# Designing an antibody Fv against an HPF/RaiA family protein

The target is an HPF/RaiA family ribosome-associated protein from Noviherbaspirillum.

Target sequence: MRIAIHSPSFNLTAALQEHTLERLRLALSHARHRVRRVTVRLRDLNGPRGGIDKQCGIHVAIDGVGDVVVAEKDRDLYAAIARAAERLGRGVTRRIRQKRQRTAPPRF

Starting Fv, with heavy (H:) and light (L:) chains each numbered sequentially: VH: EVQLQESGPSLVKPSQTLSLTCSVTGDSLAFYFFSWIRKFPGNKLEYMGYINFNGQIFYHPSLKSRISITRDTSKNQHYLQLSSVTTEDTATYYCANLSGQYWGEGTLVTVSA VL: DIVLTQSPATLSVTPGDSVSLSCRASQSVETRLHWYQQKSHESPRLLIKYATERESGIPSRFSGSGSGTDFTLSINSVETEDFGMYFCQQHGTNPLTFGGGTKLEIK

Computed backbone of the complex, before any changes:
């Protein structure tokens, strides 16, 4: 598994890295052996002043299942990361479940 | 589920290079990054440095001229080298993951003539 | 270079007492502050991350509060196993730094 965090709008501090990695670990723990690549993009969207302008996008490539992509926005970057990771975990679970159903004979 | 163990000499002479190894075992190691921390006599802790996920290394500025942190990801080992040691480098040396969830047992290194 | 000042240096209490330990930063670290416990002959143990988030497996009698420059670790009804050293650590700005510690000891 390879993990990349791109943070063009923010300094990639120890706290930011730790938070991001912890949230990814929790979200992907059930599928970690099938995950090939995780890419995180942290951006300040330069939206309305003082608005919901921090974005976390996460792209995961999963063997035998395909890709899952999520994004969340928040006023707080750490909250955006937490919610994006939770949504990712549910999306990965859903995609794996759909794959298992497709290995069953077609119903017609 | 992550375990860390420091290894290396417990006694080093002044002006020599201190070399320590952190051996990491466990599951999901791709999600963890490791750092070196030392505790001086008198309970003072110093964060010596760490490697981030990109392989970029951050050193404490006071150590920058003397410290080297490297890793061998194929062996799950992280290395500390501290050159030109003095008696002021006597401390318990720890490796830990960056978030501080997992720590090695620590190894006391005494610098004495 | 962010200096973390912990007070008191030593706190003597009886089991069952509730206590508060202070950590002050020389400049804002927002919420990027962690609390550790270290007992004699043991490695540090993470208690609270990001000022308020209790680490998994940490008893609910431990809680953290504060932001910016002023932070508090609270222990409700101290138990005999809680005696030892307590350190705060900031993760906001390099170099990462620790406070000088508070010793919690039995009265």
């Amino acid at each position: 598994m390879r993990i990349a965090i791109h943070s063009p709008s923010f300094n990639l501090t120890a706290a930011l890295q730790e938070h991001t990695l912890e949230r990814l670990r929790l979200a992907l723990s059930h599928a970690r052996h099938r995950v090939r690549r995780v890419t995180v993009r942290l951006r300040d969207l330069n939206g309305p002043r003082g608005g919901i302008d921090k974005q976390c996008g996460i792209h995961v490539a999963i063997d035998g299942v395909g890709d899952v992509v999520v994004a969340e926005k928040d006023r707080d970057l750490y909250a955006a990361i937490a919610r994006a990771a939770e949504r990712l975990g549910r999306g990965v679970t859903r995609r794996i479940r759909q794959k298992r159903q497709r290995t069953a004979p077609p119903r017609f | 589920e992550v375990q860390l163990q420091e290894s290396g000499p417990s006694l080093v002479k002044p002006s020599q290079t201190l070399s320590l190894t952190c051996s990491v075992t466990g599951d999901s190691l791709a999600f963890y990054f490791f750092s070196w921390i030392r505790k001086f006599p008198g309970n003072k802790l110093e964060y010596m440095g760490y490697i981030n996920f990109n392989g970029q290394i951050f050193y404490h500025p006071s150590l920058k001229s003397r410290i080297s942190i490297t890793r061998d990801t194929s062996k799950n080992q992280h290395y500390l080298q501290l050159s030109s040691v003095t008696t002021e480098d006597t401390a318990t040396y720890y490796c830990a993951n960056l978030s501080g969830q997992y720590w090695g047992e620590g190894t006391l290194v005494t610098v004495s003539a | 270079d962010i200096v973390l000042t912990q007070s008191p240096a030593t706190l003597s209490v009886t089991p069952g007492d509730s206590v508060s330990l202070s950590c002050r930063a020389s400049q804002s670290v927002e919420t990027r502050l962690h609390w550790y416990q270290q007992k004699s002959h043991e490695s540090p143990r993470l208690l609270i991350k990001y000022a308020t988030e209790r680490e998994s497996g940490i008893p609910s009698r431990f809680s953290g509060s504060g932001s910016g420059t002023d932070f508090t670790l609270s222990i409700n009804s101290v138990e005999t196993e809680d005696f030892g050293m307590y350190f705060c650590q900031q993760h906001g700005t390099n170099p990462l730094t620790f406070g000088g510690g508070t010793k919690l000891e039995i009265k």

None of these binders has been made or tested, so every structure and outcome here is a computed prediction.

## The heavy-chain loops and light-chain framework

Trial 1 changes H:Phe53 to Tyr, and we'd expect weaker binding than with the parent, the best design so far. The phenylalanine, in CDR-H2, rests against target Ile5. A polar hydroxyl may be unwelcome beside that greasy side chain, though the variant has no reliable pose to confirm it.

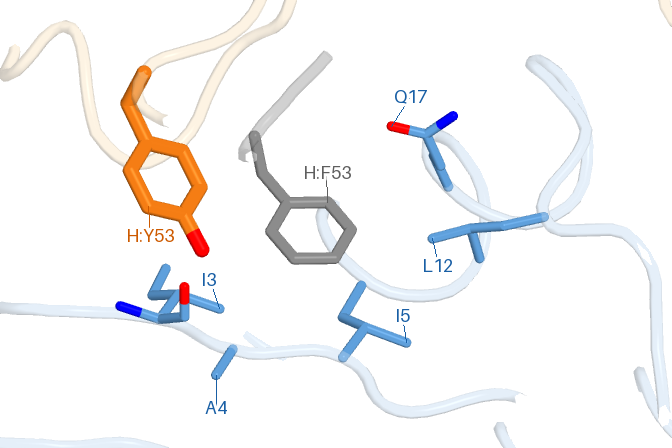
H:Phe53 to Tyr, laid onto the parent's pose, with the old side chain gray, the new one orange, and target residues including Ile3, Ile5 and Gln17 blue. Only one of the repeated predictions is pictured each time, with dashes for its possible hydrogen bonds; the description keeps to bonds found in a majority of the models.

Trial 2 combines H:Phe31 to Trp with L:Lys49 to Tyr, and the modelled interaction loses much of its strength. In the parent, H:Phe31 of CDR-H1 nestles among target Met1, Ile3, Leu24 and Arg25, while the framework residue L:Lys49 forms a salt bridge with target Glu22. The variant cannot be placed with confidence, and this trial alone cannot separate the two mutations.

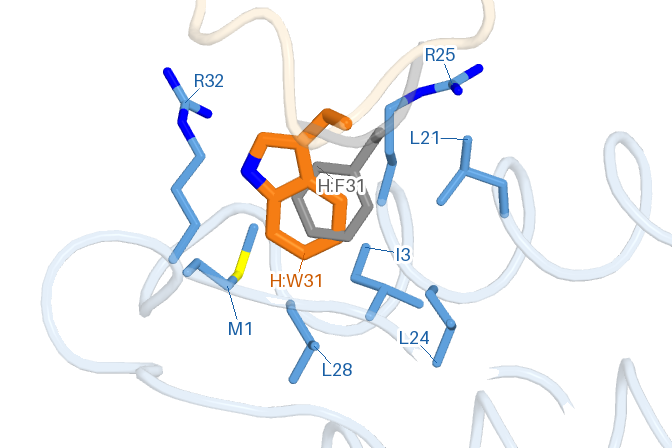
H:Phe31 to Trp, with target Met1, Ile3, Leu24 and Arg25.

In trial 3, H:Tyr50 to Arg lowers predicted affinity sharply. This CDR-H2 tyrosine lies against target Ala14, whose methyl group probably suits an aromatic face better than a flexible, charged chain. No dependable pose emerges for the arginine.

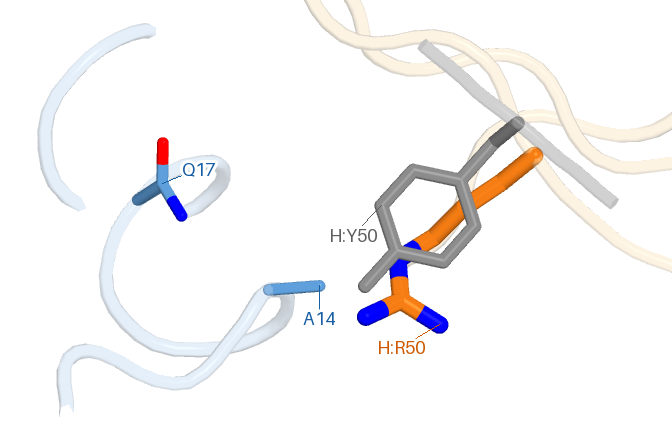
H:Tyr50 to Arg, with target Ala14 and Gln17.

Trial 4 introduces H:Asp27 to Trp, and binding is expected to weaken greatly. The aspartate, in CDR-H1, pairs with the positive charge of target Arg32. Tryptophan cannot make that salt bridge, a plausible cause of the loss, although its own position is uncertain.

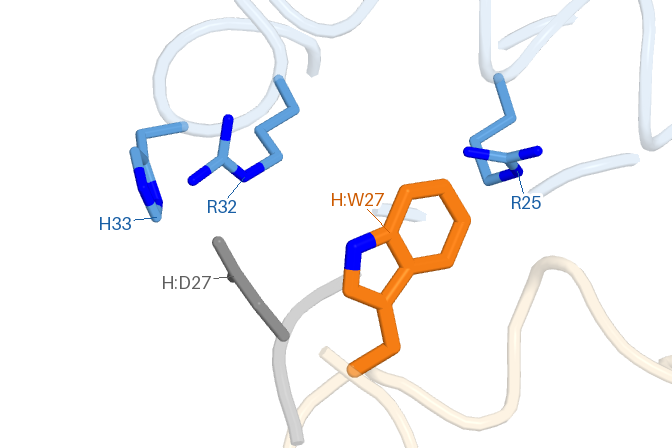
H:Asp27 to Trp, laid onto the parent's pose, with target Arg25, Arg32 and His33.

For H:Ala30 to Trp, in trial 5, we'd expect far weaker binding than the parent's. The alanine only grazes target Ile3, but filling out the side chain yields no convincing complex. There may be too little room for an indole at this point in CDR-H1.

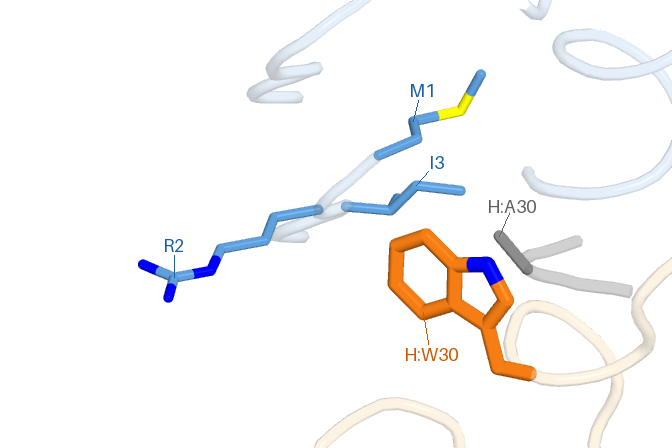
H:Ala30 to Trp, laid onto the parent's pose, with target Met1, Arg2 and Ile3.

Trial 6 changes H:Asn52 to Lys, and the predicted interaction loses a great deal of strength. The compact CDR-H2 asparagine sits against target Gln17. Lysine may be too long or too charged for that spot, but its placement is unresolved. The starting design remains the parent.

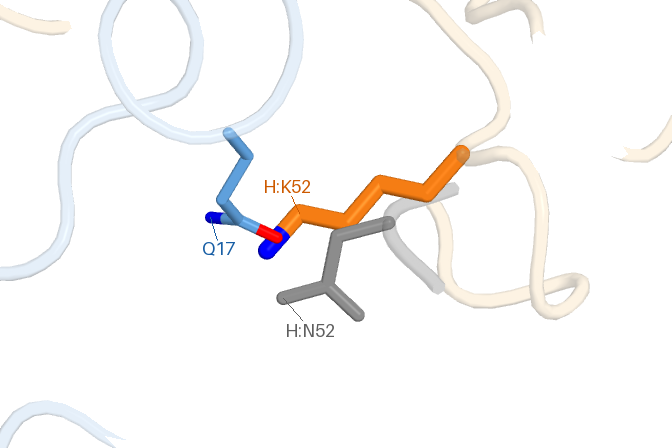
H:Asn52 to Lys, with target Gln17.

## CDR-H1 and the helix around target Arg25

Trial 7 makes H:Phe31 to Trp alone, and predicted affinity increases. The larger ring keeps target Met1, Ile3 and Arg25, gives up Leu24, and reaches Leu28, Arg32 and Val35. A backbone hydrogen bond to target Arg25 also appears. This broader coverage seems to outweigh the loss of hydrogen bonds from H:Tyr32 to target Arg25 and H:Ser99 to target Glu18, and of L:Arg32's packing against target Tyr78.

The variant becomes the parent. It also implicates L:Lys49 to Tyr, alone or in combination, in the result of trial 2.

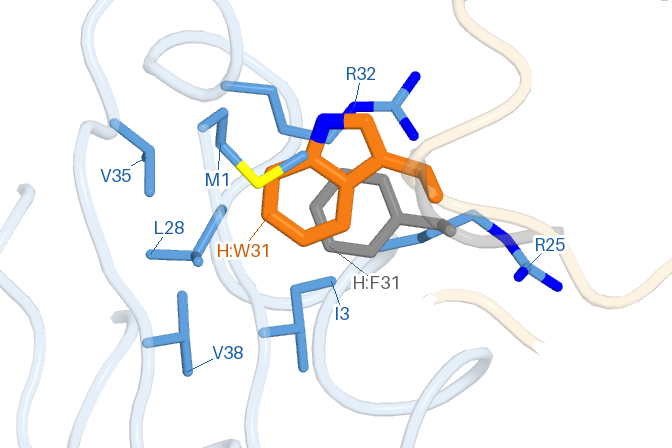
H:Phe31 to Trp, with target Met1, Ile3, Arg25, Leu28, Arg32 and Val35.

With H:Phe33 to Val introduced in trial 8, binding is predicted to improve. Phenylalanine touches target Ala14, Gln17 and Leu21, whereas valine keeps only Leu21. Meanwhile, H:Asn54 gains a hydrogen bond to the backbone of target Ile5. A smaller side chain may let the neighbouring loop settle closer, even as it touches less itself. The valine is carried forward.

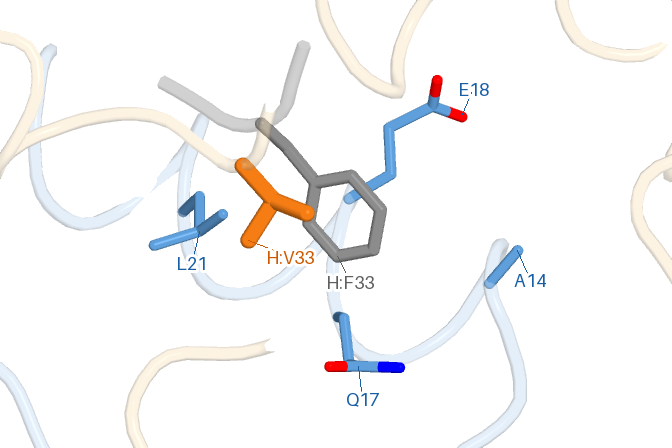
H:Phe33 to Val, with target Ala14, Gln17, Glu18 and Leu21.

Trial 9 changes H:Tyr32 to Glu, for which we'd expect much weaker binding. Tyrosine leans on target Arg25, while glutamate hardly reaches it despite the complementary charge. Next door, H:Trp31 picks up target Leu24 but loses Arg32, Val35 and its backbone hydrogen bond to Arg25. The tyrosine may therefore help hold the tryptophan in place.

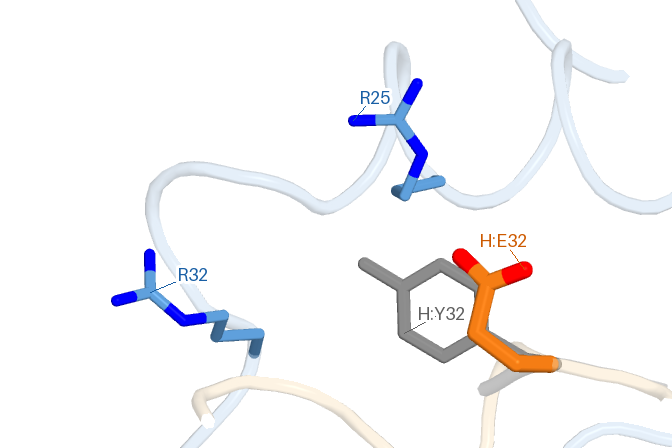
H:Tyr32 to Glu, with target Arg25 and Arg32.

In trial 10, H:Trp31 to Tyr costs the modelled interaction much of its strength. Of the tryptophan's partners, only target Met1 remains. The pose shifts, and new contacts with target Glu18 and His19 come with losses at Ile5, Ala14 and Ala15. Since phenylalanine also covers more of this patch, tyrosine's polar tip may matter as well as its smaller ring.

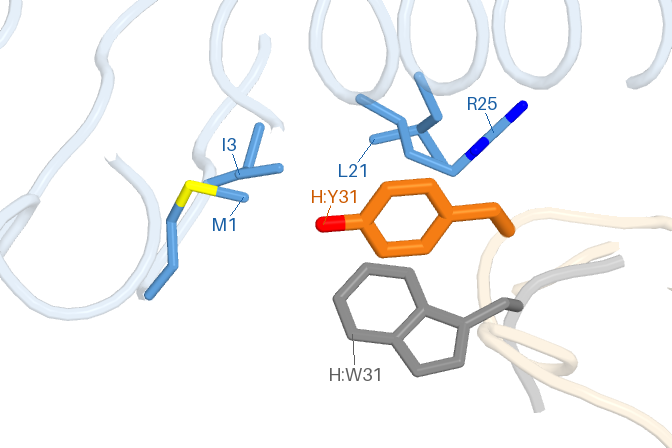
H:Trp31 to Tyr, with the parent laid onto the new pose beside target Met1, Ile3, Leu21 and Arg25.

Trial 11 makes H:Tyr32 to Phe, and computed affinity falls steeply. The ring still meets target Arg25, yet the binder shifts, and H:Trp31 again loses its backbone hydrogen bond and its hold on target Arg32 and Val35. New links, including H:Asp27 to target Arg25 and H:Gln101 to target Glu22, do not compensate. The hydroxyl appears to matter, though the parent's contacts don't show why.

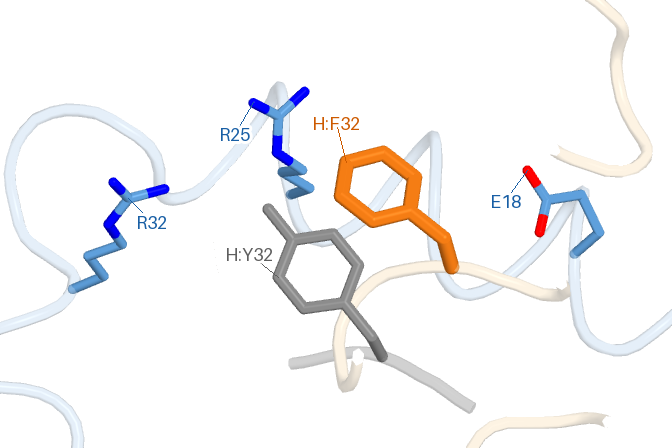
H:Tyr32 to Phe, with target Glu18, Arg25 and Arg32.

## Both chains along the helix from target Ala14

Trial 12 introduces H:Val33 to Arg and L:Arg32 to Tyr, and binding is expected to weaken greatly. In the parent, H:Val33 touches target Leu21, while L:Arg32 of CDR-L1 touches target Ala15 and hydrogen-bonds to target Tyr78. The variant has no trustworthy pose. Crowding at H:33 would fit trial 8, but either mutation could be responsible.

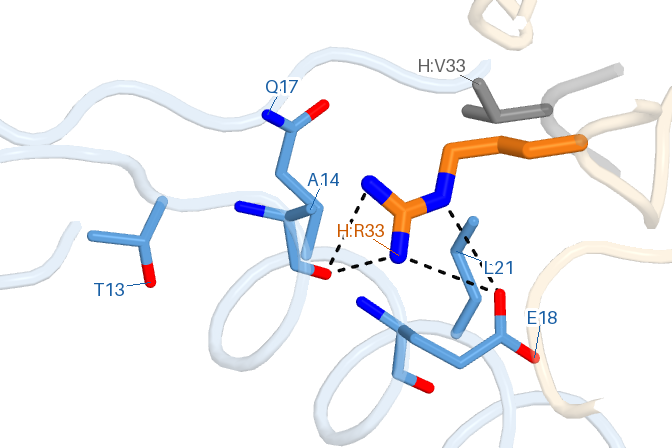
H:Val33 to Arg, with target Ala14, Gln17, Glu18 and Leu21.

Trial 13 pairs H:Leu98 to Val with L:Asn94 to Asp, and we'd expect stronger binding than the parent's. In CDR-H3, valine keeps leucine's contacts with target Ala14 and Glu18. In CDR-L3, where asparagine has no lasting partner, aspartate meets target Thr13 and hydrogen-bonds to the backbone of target Ala14. A carboxylate often suits the exposed backbone amides at the start of a helix like this one.

H:Val33 also gains packing against target Gln17 and Glu18, plus a backbone hydrogen bond to the latter. Contacts from H:Asn54, H:Ser99 and L:Arg32 to target Ile5, Glu18 and Ala15, respectively, drop away. Both mutations enter the parent, and neither can be credited alone.

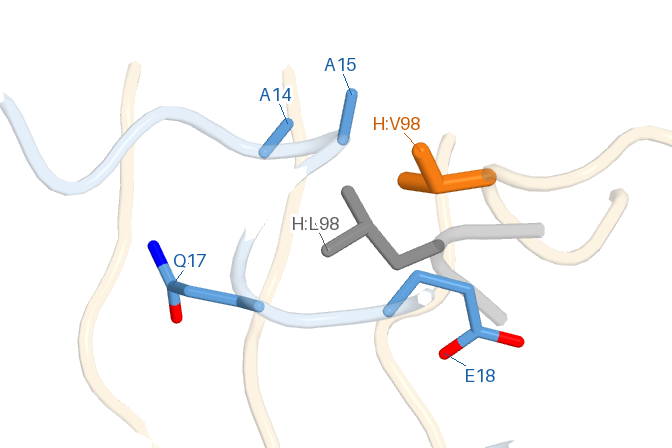
H:Leu98 to Val, with target Ala14, Ala15, Gln17 and Glu18.

Trial 14 combines L:Tyr50 to Ile with L:Asp94 to Tyr, and the predicted interaction loses strength. In CDR-L2, isoleucine still touches target Tyr78 but cannot make tyrosine's hydrogen bond to target His19. L:Tyr94 lets go of target Thr13 and Ala14. L:Arg32 also loses a salt bridge to target Asp76, while L:Lys49 regains one to target Glu22. The lost polar contacts may explain the decline, but each mutation's share is unknown.

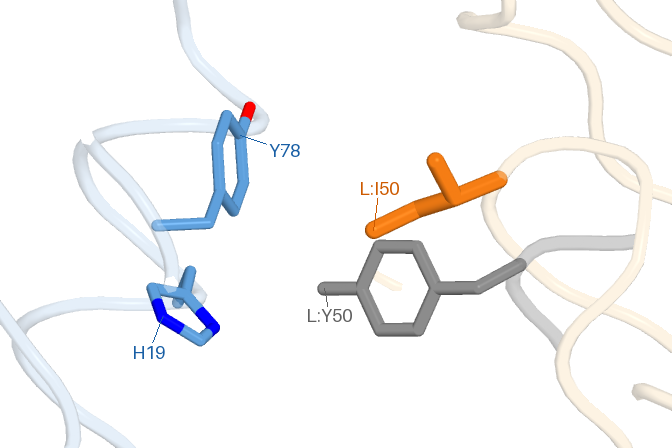
L:Tyr50 to Ile, with target His19 and Tyr78.

After H:Ser99 to Gly in trial 15, predicted affinity roughly holds. Both versions of this CDR-H3 residue merely brush target Glu18, suggesting that the side chain contributes little. L:Lys49 gains its salt bridge to target Glu22, and H:Val33 loses its packing against target Glu18. The parent keeps its serine.

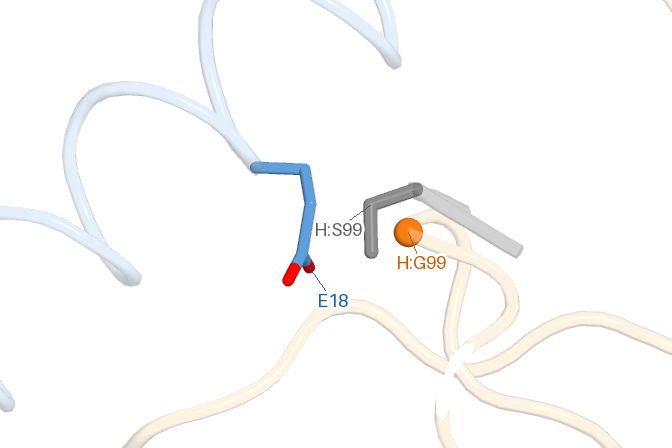
H:Ser99 to Gly, with target Glu18.

Trial 16 introduces H:Tyr32 to Leu, and binding is predicted to weaken severely. Leucine leaves target Arg25 and only skims Glu18. As the pose moves, new contacts form at target Ala14 and Leu21, but H:Asp27 and H:Trp31 both lose target Arg32, and the tryptophan's backbone hydrogen bond goes too. Again, the tyrosine seems to keep CDR-H1 seated.

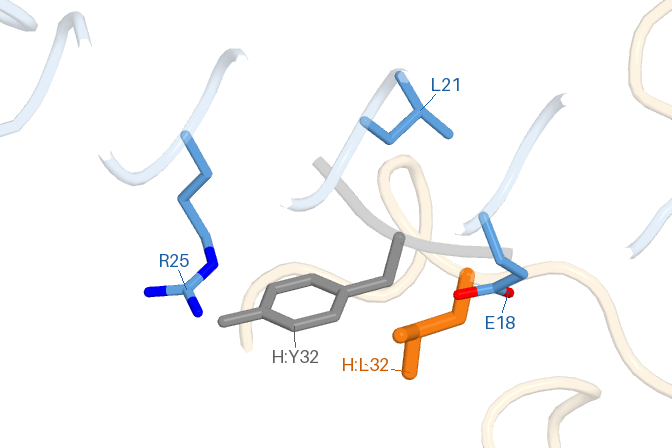
H:Tyr32 to Leu, with target Glu18, Leu21 and Arg25.

## The whole interface

The best design comes from trial 13 and carries H:Phe31 to Trp, H:Phe33 to Val, H:Leu98 to Val and L:Asn94 to Asp. Its interface is modelled with confidence, and its predicted binding is far stronger than the starting design's.

Final sequence: VH: EVQLQESGPSLVKPSQTLSLTCSVTGDSLAWYVFSWIRKFPGNKLEYMGYINFNGQIFYHPSLKSRISITRDTSKNQHYLQLSSVTTEDTATYYCANVSGQYWGEGTLVTVSA VL: DIVLTQSPATLSVTPGDSVSLSCRASQSVETRLHWYQQKSHESPRLLIKYATERESGIPSRFSGSGSGTDFTLSINSVETEDFGMYFCQQHGTDPLTFGGGTKLEIK

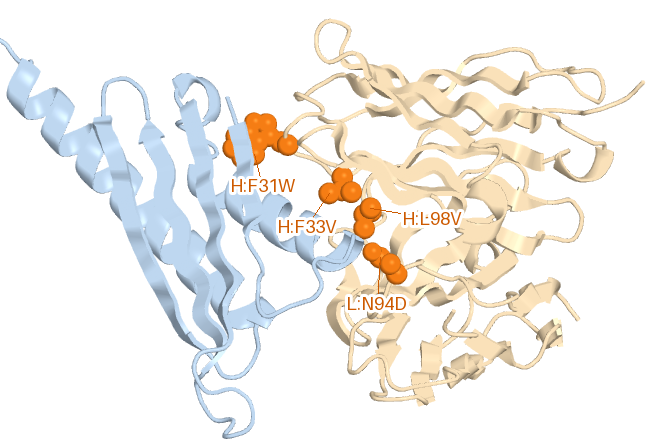
The final complex, with the target pale blue, the binder pale orange and the side chains that differ from the start as orange spheres.

The predictions favor a binder anchored through CDR-H1. That means tryptophan at H:31 spanning target Met1, Ile3, Arg25, Leu28 and Arg32, tyrosine at H:32 against target Arg25, and aspartate at H:27 paired with target Arg32. At H:33, a small hydrophobic valine is preferred to phenylalanine.

Near the start of the target helix, they favor valine at H:98 together with aspartate at L:94. They also favor keeping the aromatic H:Tyr50 and compact, polar H:Asn52 around target Ala14 and Gln17, and the nonpolar H:Phe53 against target Ile3 and Ile5. L:Tyr50 and L:Arg32 complete the modelled interface at target His19, Asp76 and Tyr78.

The predictions argue against long positive side chains at H:50 and H:52, tryptophan at H:27 or H:30, and probably tyrosine at L:49. Even conservative aromatic swaps deserve caution: tyrosine at H:31 or H:53 and phenylalanine at H:32 are all expected to weaken binding.